Tuning a nanobody against citrate lyase ACP

The target is the acyl carrier protein (ACP) of citrate lyase from Peptoniphilus grossensis, modelled with this sequence: MTIKDVKKGDIHIQIESENENTTVELTSPSKLQFGEQIENLIKETVKKCTDKNYNIIAIDNGAYDYIIKSRVEYAVFEHEGISDIDWRSLL

The binder is a 126-residue nanobody that starts as: EVQLVESGGGLVQPGGSLRLSCAASGRTFDIFLVAWFRQAPGQEREFVAGIFWFEGKTLYADSVRGRFTNSRDNSKNTLYLQMNSLRAEDTAVYYCAAVTSFRSGKLLRSDDFSYWGQGTLVTVSS

In silico complex, binder last:
């Protein structure tokens, strides 16, 4: 997957594997200018969502911070099997 | 701070249709999940339908699957619940609720939703 496979204003987040520390492999047209800020936001969002750490592949096509946060949150949700979490018990 | 306002409730005959709206305002960029709950007199509040705000995936309770459709207007911060084939059992106050933070491993219950609307009454009666 490359940048042009990601819609403008969006980011693709792929969780690869669990590790001792969260790492981010970032591809972005803004990497030189904003890469550190994007990587830090991803790491901070993972820390807020879970006690686990992951190797993360991120492919950005100009996402705003709220989109980055949202895509990371959803990726963690899907990866940890929360689609099977007890939201059925709300029923 | 997220504010939620429901509208569209009313009296409808069995088999009829009704469309509820939930208008969101405030820090809507912080929303992770929005859900409809309902509560009939003397009963516990129950989940009806949900939507992951920016992802768009929808969830439905088995009792409403195939009859209710959750959708979001991209040009407005408004969630809709289209309710078709209404039954007397659907009579309840319907609430819109939002979660703005996600933490893995936590059970999502009604008391995990931090923001609630005032409710809108739906009565299904002949």
């Amino acid at each position: 997957m490359t940048i042009k496979d990601v819609k403008k204003g969006d980011i693709h987040i792929q969780i690869e594997s669990e590790n001792e520390n969260t790492t981010v492999e970032l591809t972005s047209p803004s990497k030189l200018q904003f890469g550190e800020q994007i990587e830090n936001l991803i790491k901070e969002t993972v820390k807020k969502c879970t006690d686990k750490n992951y190797n993360i592949i991120a492919i950005d096509n100009g996402a705003y911070d709220y989109i980055i946060k949202s895509r990371v949150e959803y990726a963690v949700f899907e990866h940890e099997g929360i689609s099977d979490i007890d939201w059925r018990s709300l029923l | 701070e997220v504010q939620l306002v429901e509208s569209g409730g009313g009296l409808v005959q069995p088999g009829g249709s009704l469309r509820l709206s939930c208008a969101a305002s405030g820090r809507t960029f912080d929303i992770f999940l929005v859900a409809w709950f309902r509560q009939a007199p003397g009963q516990e509040r129950e989940f009806v339908a949900g939507i992951f705000w920016f992802e768009g995936k929808t969830l439905y309770a088995d009792s409403v699957r195939g009859r209710f459709t959750n959708s979001r207007d991209n040009s407005k911060n408004t969630l809709y619940l289209q309710m078709n084939s209404l039954r007397a059992e659907d009579t309840a106050v319907y609430y819109c609720a939002a979660v703005t933070s996600f933490r893995s491993g936590k059970l999502l219950r009604s008391d995990d939703f931090s923001y609630w609307g005032q409710g809108t009454l739906v009565t299904v009666s002949s």

The site is mostly helical. Target residues Y66, Y74, F77 and W87 offer aromatic surfaces among polar groups such as K69, S70, R71 and E73, while a neighbouring patch surrounds target C49. All three binding loops of the nanobody, CDR1 to CDR3, reach the site, along with a little framework.

Every structure and binding effect described here comes from computation, and none has been measured. Each mutant is compared with the parent sequence, meaning the best design up to that point.

The first mutant combines D30G and F32Y in CDR1 with S104Q in CDR3, and it ranks far lower. In the parent, D30 grazes target K69, F32 rests against target E73 and F77, and S104 hydrogen bonds to target E80 and, backbone to backbone, to C49. Glutamine may be too long for that spot, but the mutant cannot be placed reliably on the target, so the cause stays open.

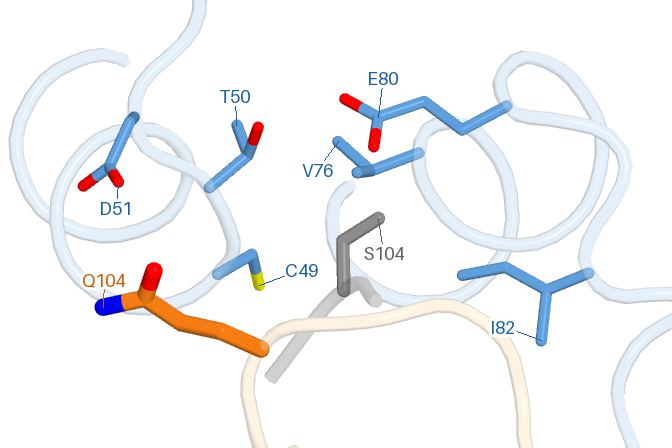
S104Q near target C49 and E80, overlaid on the parent's pose, with the old side chain gray, the new one orange and target residues blue. The close-ups each come from a single predicted structure, whose polar contacts are dashed; the discussion ignores those that don't recur across predictions.

F54H in CDR2, together with R103W and L108Y in CDR3, is predicted to strengthen binding. H54 sits against target Y66 and S70, as phenylalanine did. W103 lies across target residues K48 to D51, giving up arginine's salt bridge to D51 and its hydrogen bonds to the target backbone. Y108 only brushes the target, where leucine met target I85, W87 and L90. The binder also shifts, and its E55 gains a hydrogen bond to target S70. No single mutation can take the credit, and all three enter the parent sequence.

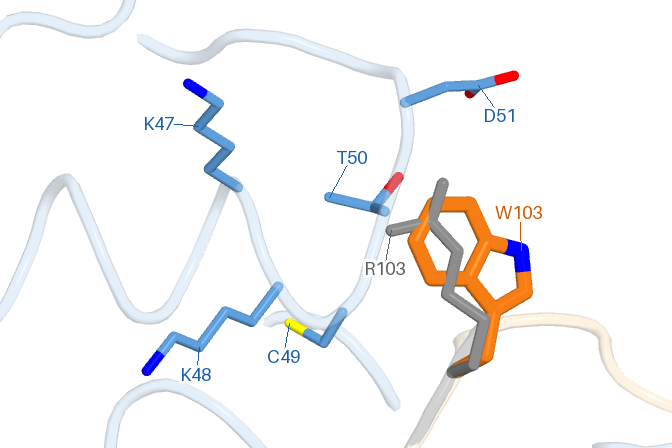
R103W beside the target stretch from K47 to D51.

With F52E and E55D in CDR2 plus S104N, predicted affinity falls sharply. The parent's F52 contacts target Y74, F77 and W87, while its E55 bonds to target S70 and forms a salt bridge with R71. No dependable structure emerges for the mutant. A charge among aromatic rings, a shorter acid at 55 and extra bulk at 104 are all plausible costs.

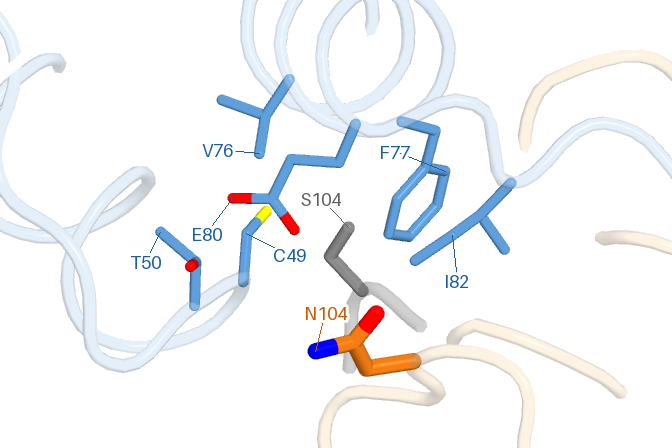
S104N with target C49, V76, F77 and E80.

E55Q paired with R109K in CDR3 ranks lower. Glutamine still hydrogen bonds to target R71 and to the backbone of S70, but a neutral amide cannot form the salt bridge. K109 skims target S89 and L90, where arginine had no lasting contact. The lost charge pair is the likelier explanation, although the two mutations are not separated.

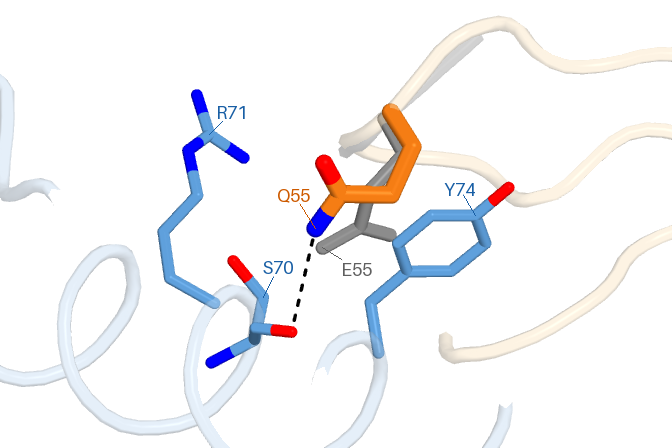
E55Q beside target S70, R71 and Y74.

Combining E55D, W103R and S104R is predicted to weaken binding greatly. The mutant shortens the acid that reaches target R71, restores the original arginine at 103, and replaces the small serine beside target E80 with a long cation. Opposite charges attract only usefully if the side chain fits, and arginine may not, though the modelled complex is too uncertain to say.

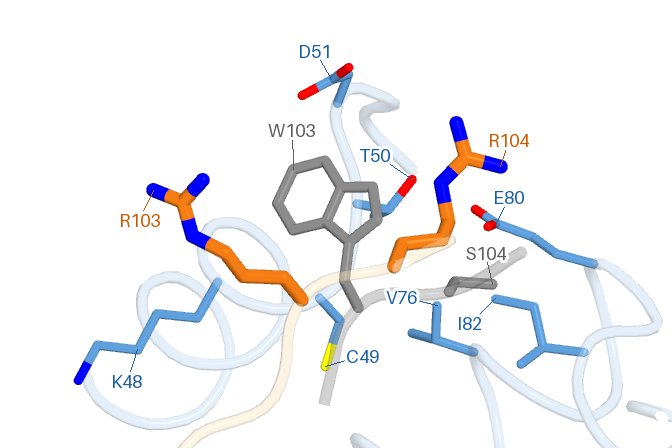
S104R and W103R near target K48, C49, D51 and E80.

E55T with S104D ranks far lower. Threonine lacks the length and charge that glutamate uses to pair with target R71, and aspartate at 104 would put a negative charge beside target E80, serine's hydrogen bond partner. Both ideas rest on the parent's contacts, since the mutant has no trustworthy placement.

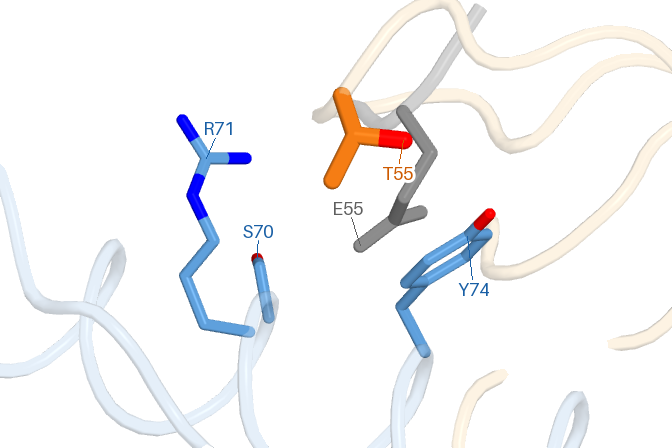
E55T with target S70, R71 and Y74.

Next come F29Y and F32Y in CDR1 with K57S in CDR2, and predicted affinity drops steeply. In the parent, F29 leans on target Y66, F32 meets target E73, and K57 lightly touches target Y74. An added hydroxyl can be costly if it is buried without a partner, but there is no reliable structure to check. F32Y has now appeared in two heavy losses, both times with other mutations.

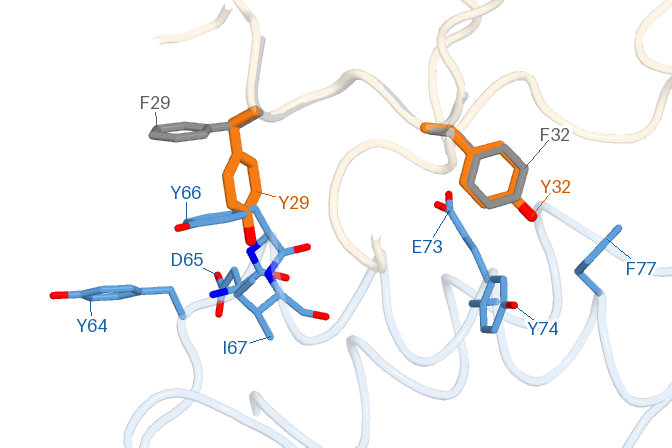
F32Y and F29Y overlaid on the parent's pose, near target Y66, E73, Y74 and F77.

The mutant carrying F52V and S104T ranks far below the parent. Valine would cover much less of target Y74, F77 and W87 than a phenyl ring does. Threonine keeps the hydroxyl at 104 but adds a methyl group that may crowd target C49 and E80. Again, how the mutant sits is unresolved.

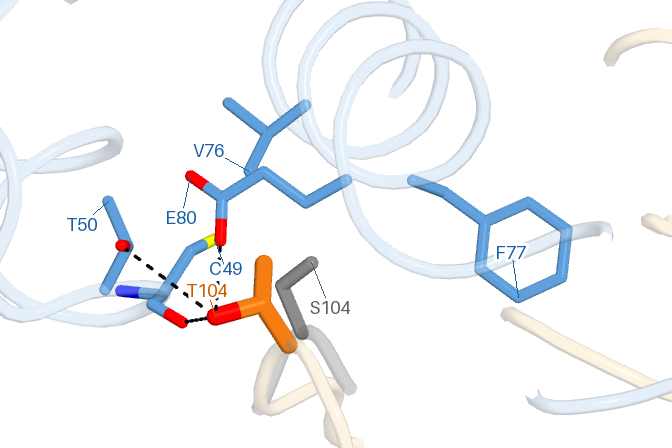
S104T among target C49, T50, V76, F77 and E80.

Y108F, made alone, is predicted to strengthen binding. Tyrosine made only glancing contact with target I85 and D86, whereas phenylalanine settles against target F77. Removing the hydroxyl probably lets the ring favor this hydrophobic surface. The binder's framework residue F47 loses its contact with target L90, yet the balance is favorable and F108 joins the parent sequence.

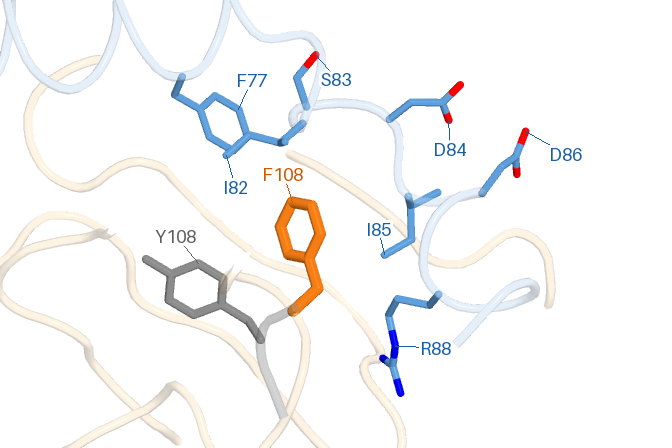
Y108F with target F77, I85 and D86.

At the same position, F108D lowers predicted affinity. Aspartate gives up the contact with target F77 and finds no stable replacement, as might be expected of a small charged group facing an aromatic patch. The binder shifts and its L59 picks up target W87, but the parent keeps its phenylalanine.

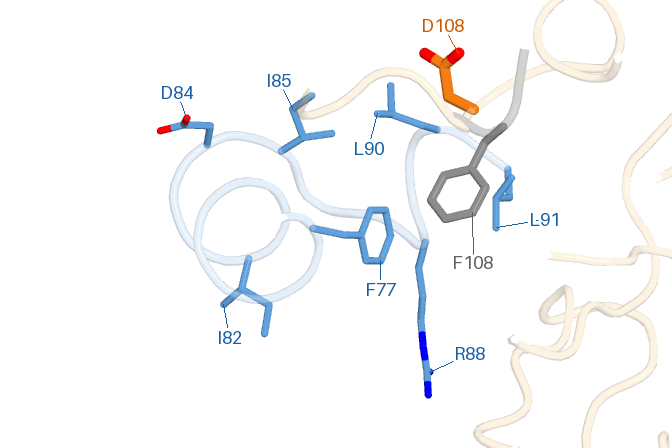
F108D near target F77, I85 and L90.

D30W in CDR1 with W103V in CDR3 ranks far higher. Aspartate at 30 hardly reached target K69, while tryptophan spreads over target D65, Y66 and K69. Valine at 103 keeps only a light touch on target K48 and C49, where tryptophan covered K48 through D51. Elsewhere, binder H54 gains target I67, S101 hydrogen bonds to target K69, and the backbone of F102 bonds to target E73. The broad indole surface at 30 is the most visible gain, though a smaller residue at 103 may also let CDR3 settle. Both mutations are carried forward.

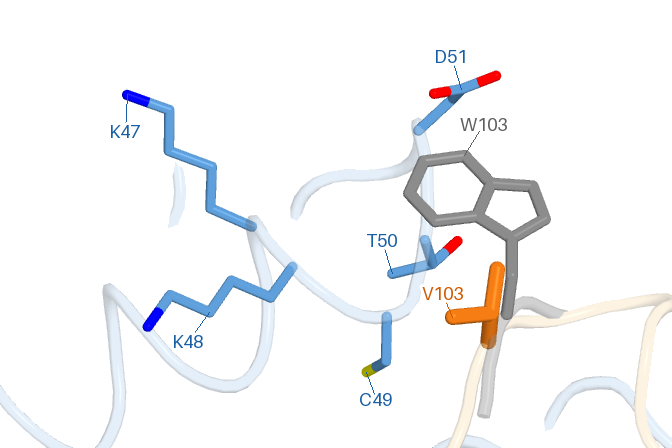
W103V beside target K48, C49, T50 and D51.

Restoring two starting residues with H54F and F108L is predicted to weaken binding substantially. F54 still touches target Y66, I67 and S70, but lacks the hydrogen bond that the backbone of H54 made to target R71. L108 holds target W87 and loses F77. The bonds from binder E55 to target S70 and from S101 to target K69 also disappear, suggesting that similar packing can conceal a poorer polar fit.

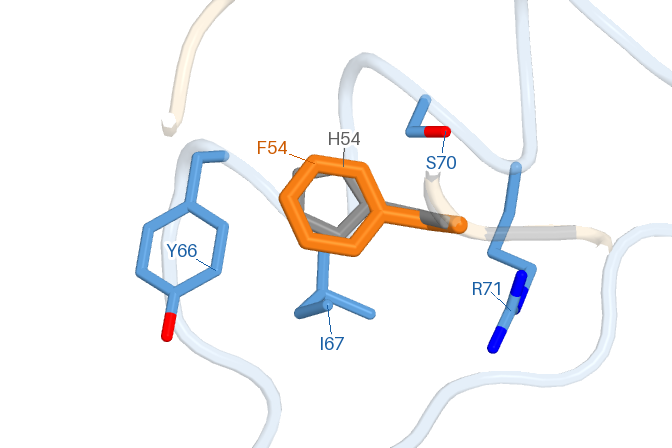
H54F with target Y66, I67, S70 and R71.

S101T and L107S, both in CDR3, bring a large fall in predicted affinity. Threonine fails to keep serine's hydrogen bond to target K69, despite having a hydroxyl of its own. Serine at 107 loses leucine's hydrophobic contact with target F77, and binder H54 slips off target I67. Either mutation could account for much of the loss.

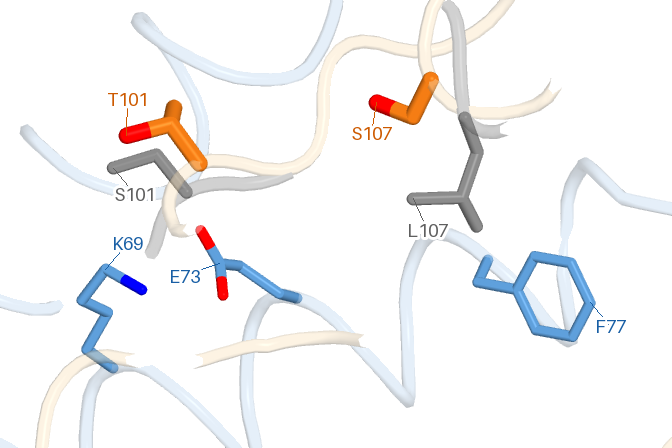
S101T and L107S near target K69, E73 and F77.

On its own, F52I ranks far lower. Isoleucine touches target Y74 and F77 just as phenylalanine does, so its direct partners do not explain the result. Nearby, however, binder F32 loses target Y74, and H54 loses both target I67 and its backbone bond to R71. The flat ring at 52 may hold the surrounding loops in position.

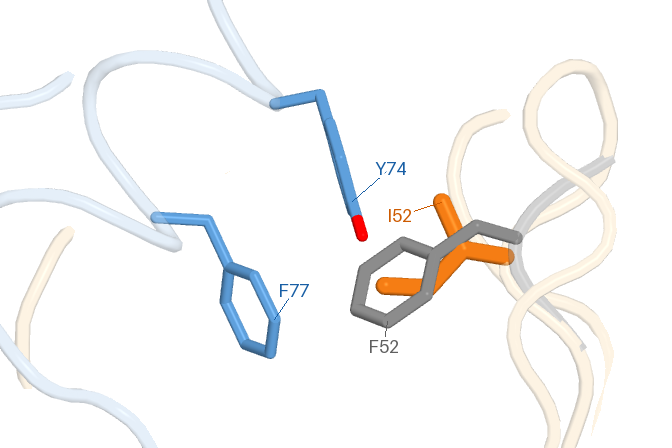
F52I against target Y74 and F77.

The single mutation H54T is predicted to weaken binding greatly. Threonine makes its own hydrogen bond to target S70, but gives up target Y66 and I67 and the backbone bond to R71. Binder E55 and S101 also lose their hydrogen bonds to target S70 and K69. One new bond seems a poor exchange for a ring that spans this part of the helix.

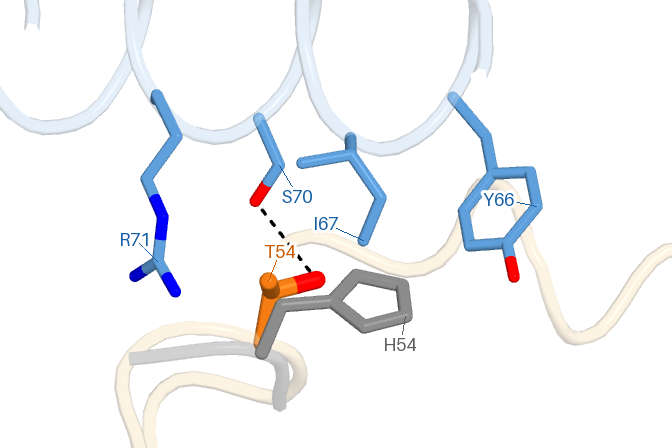
H54T beside target Y66, I67, S70 and R71.

With F52L, predicted affinity falls a long way. Leucine keeps target Y74 and F77, but binder F32 and H54 lose the same contacts as they did with isoleucine. A new salt bridge from binder K57 to target E78 does not compensate. Two aliphatic replacements now suggest that position 52 needs aromatic shape as well as hydrophobicity.

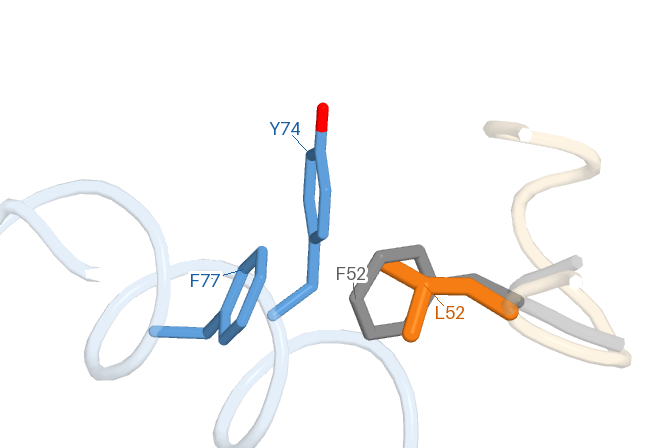
F52L against target Y74 and F77.

S104A together with F108N ranks lower. Alanine preserves the backbone pairing with target C49, but loses the hydrogen bond to target E80 and the contact with T50. Asparagine at 108 leaves target F77 and W87 for L90, and binder S101 loses its bond to target K69. Unlike the mutants with larger residues at 104, this one retains a defined pose, which hints that space there is tight.

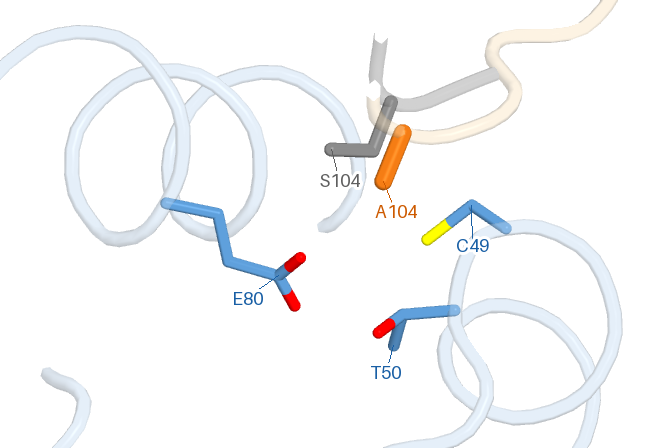
S104A with target C49, T50 and E80.

F29W combined with F108V is predicted to weaken binding. Tryptophan at 29 meets target Y66 as phenylalanine did, gaining no new partner for its size. Valine at 108 trades target F77 and W87 for L90. That lost aromatic packing is the more likely cause, although this mutant does not isolate it.

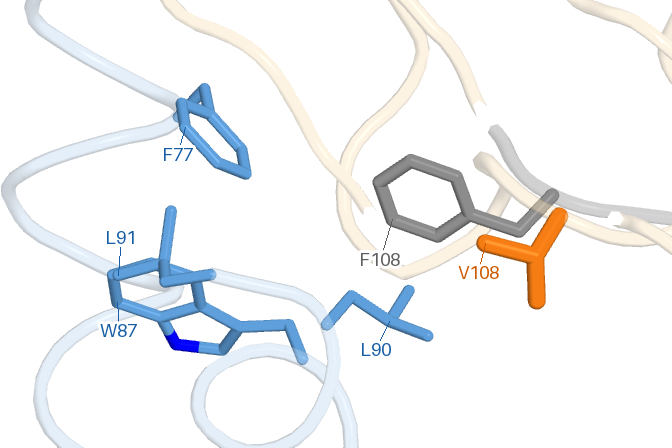
F108V near target F77, W87, L90 and L91.

The best design overall is the parent sequence established by D30W and W103V. It differs from the start by D30W, F54H, R103V and L108F, ranks far higher, and has a confidently predicted interface. Its sequence is: EVQLVESGGGLVQPGGSLRLSCAASGRTFWIFLVAWFRQAPGQEREFVAGIFWHEGKTLYADSVRGRFTNSRDNSKNTLYLQMNSLRAEDTAVYYCAAVTSFVSGKLFRSDDFSYWGQGTLVTVSS

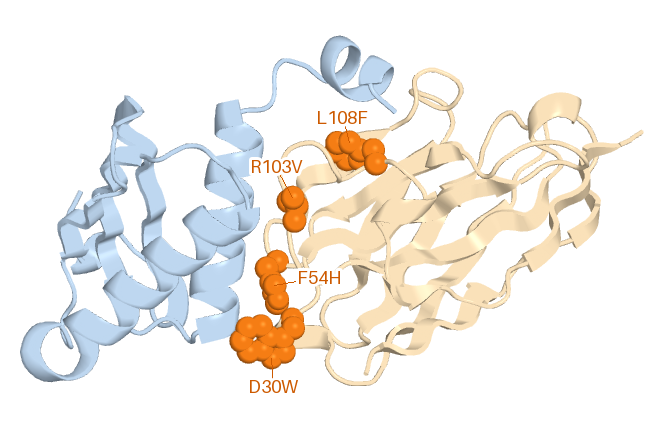
The whole final complex, with the target pale blue, the binder pale orange and the side chains that differ from the start as orange spheres.

Against this target, the predictions favor rings on two aromatic patches. Binder F29, W30 and H54 gather around target Y66, while F32, F52, F102, L107 and F108 cover the surface formed by target E73, Y74, F77 and W87. Single mutations give the firmest support to phenylalanine at 52 and 108 and to histidine over threonine at 54. Tryptophan at 30 and valine at 103 are supported as a pair.

The predictions also favor precise polar contacts: glutamate at 55 to reach target S70 and R71, serine at 101 for target K69, and serine at 104 between target C49 and E80. They argue against aliphatic residues at 52 and against tyrosine or aspartate at 108. With less certainty, because these mutations came in groups, they also discourage tyrosine at 32, shortening or neutralizing E55, enlarging S104, and shrinking the hydrophobic side chains at 107 and 108.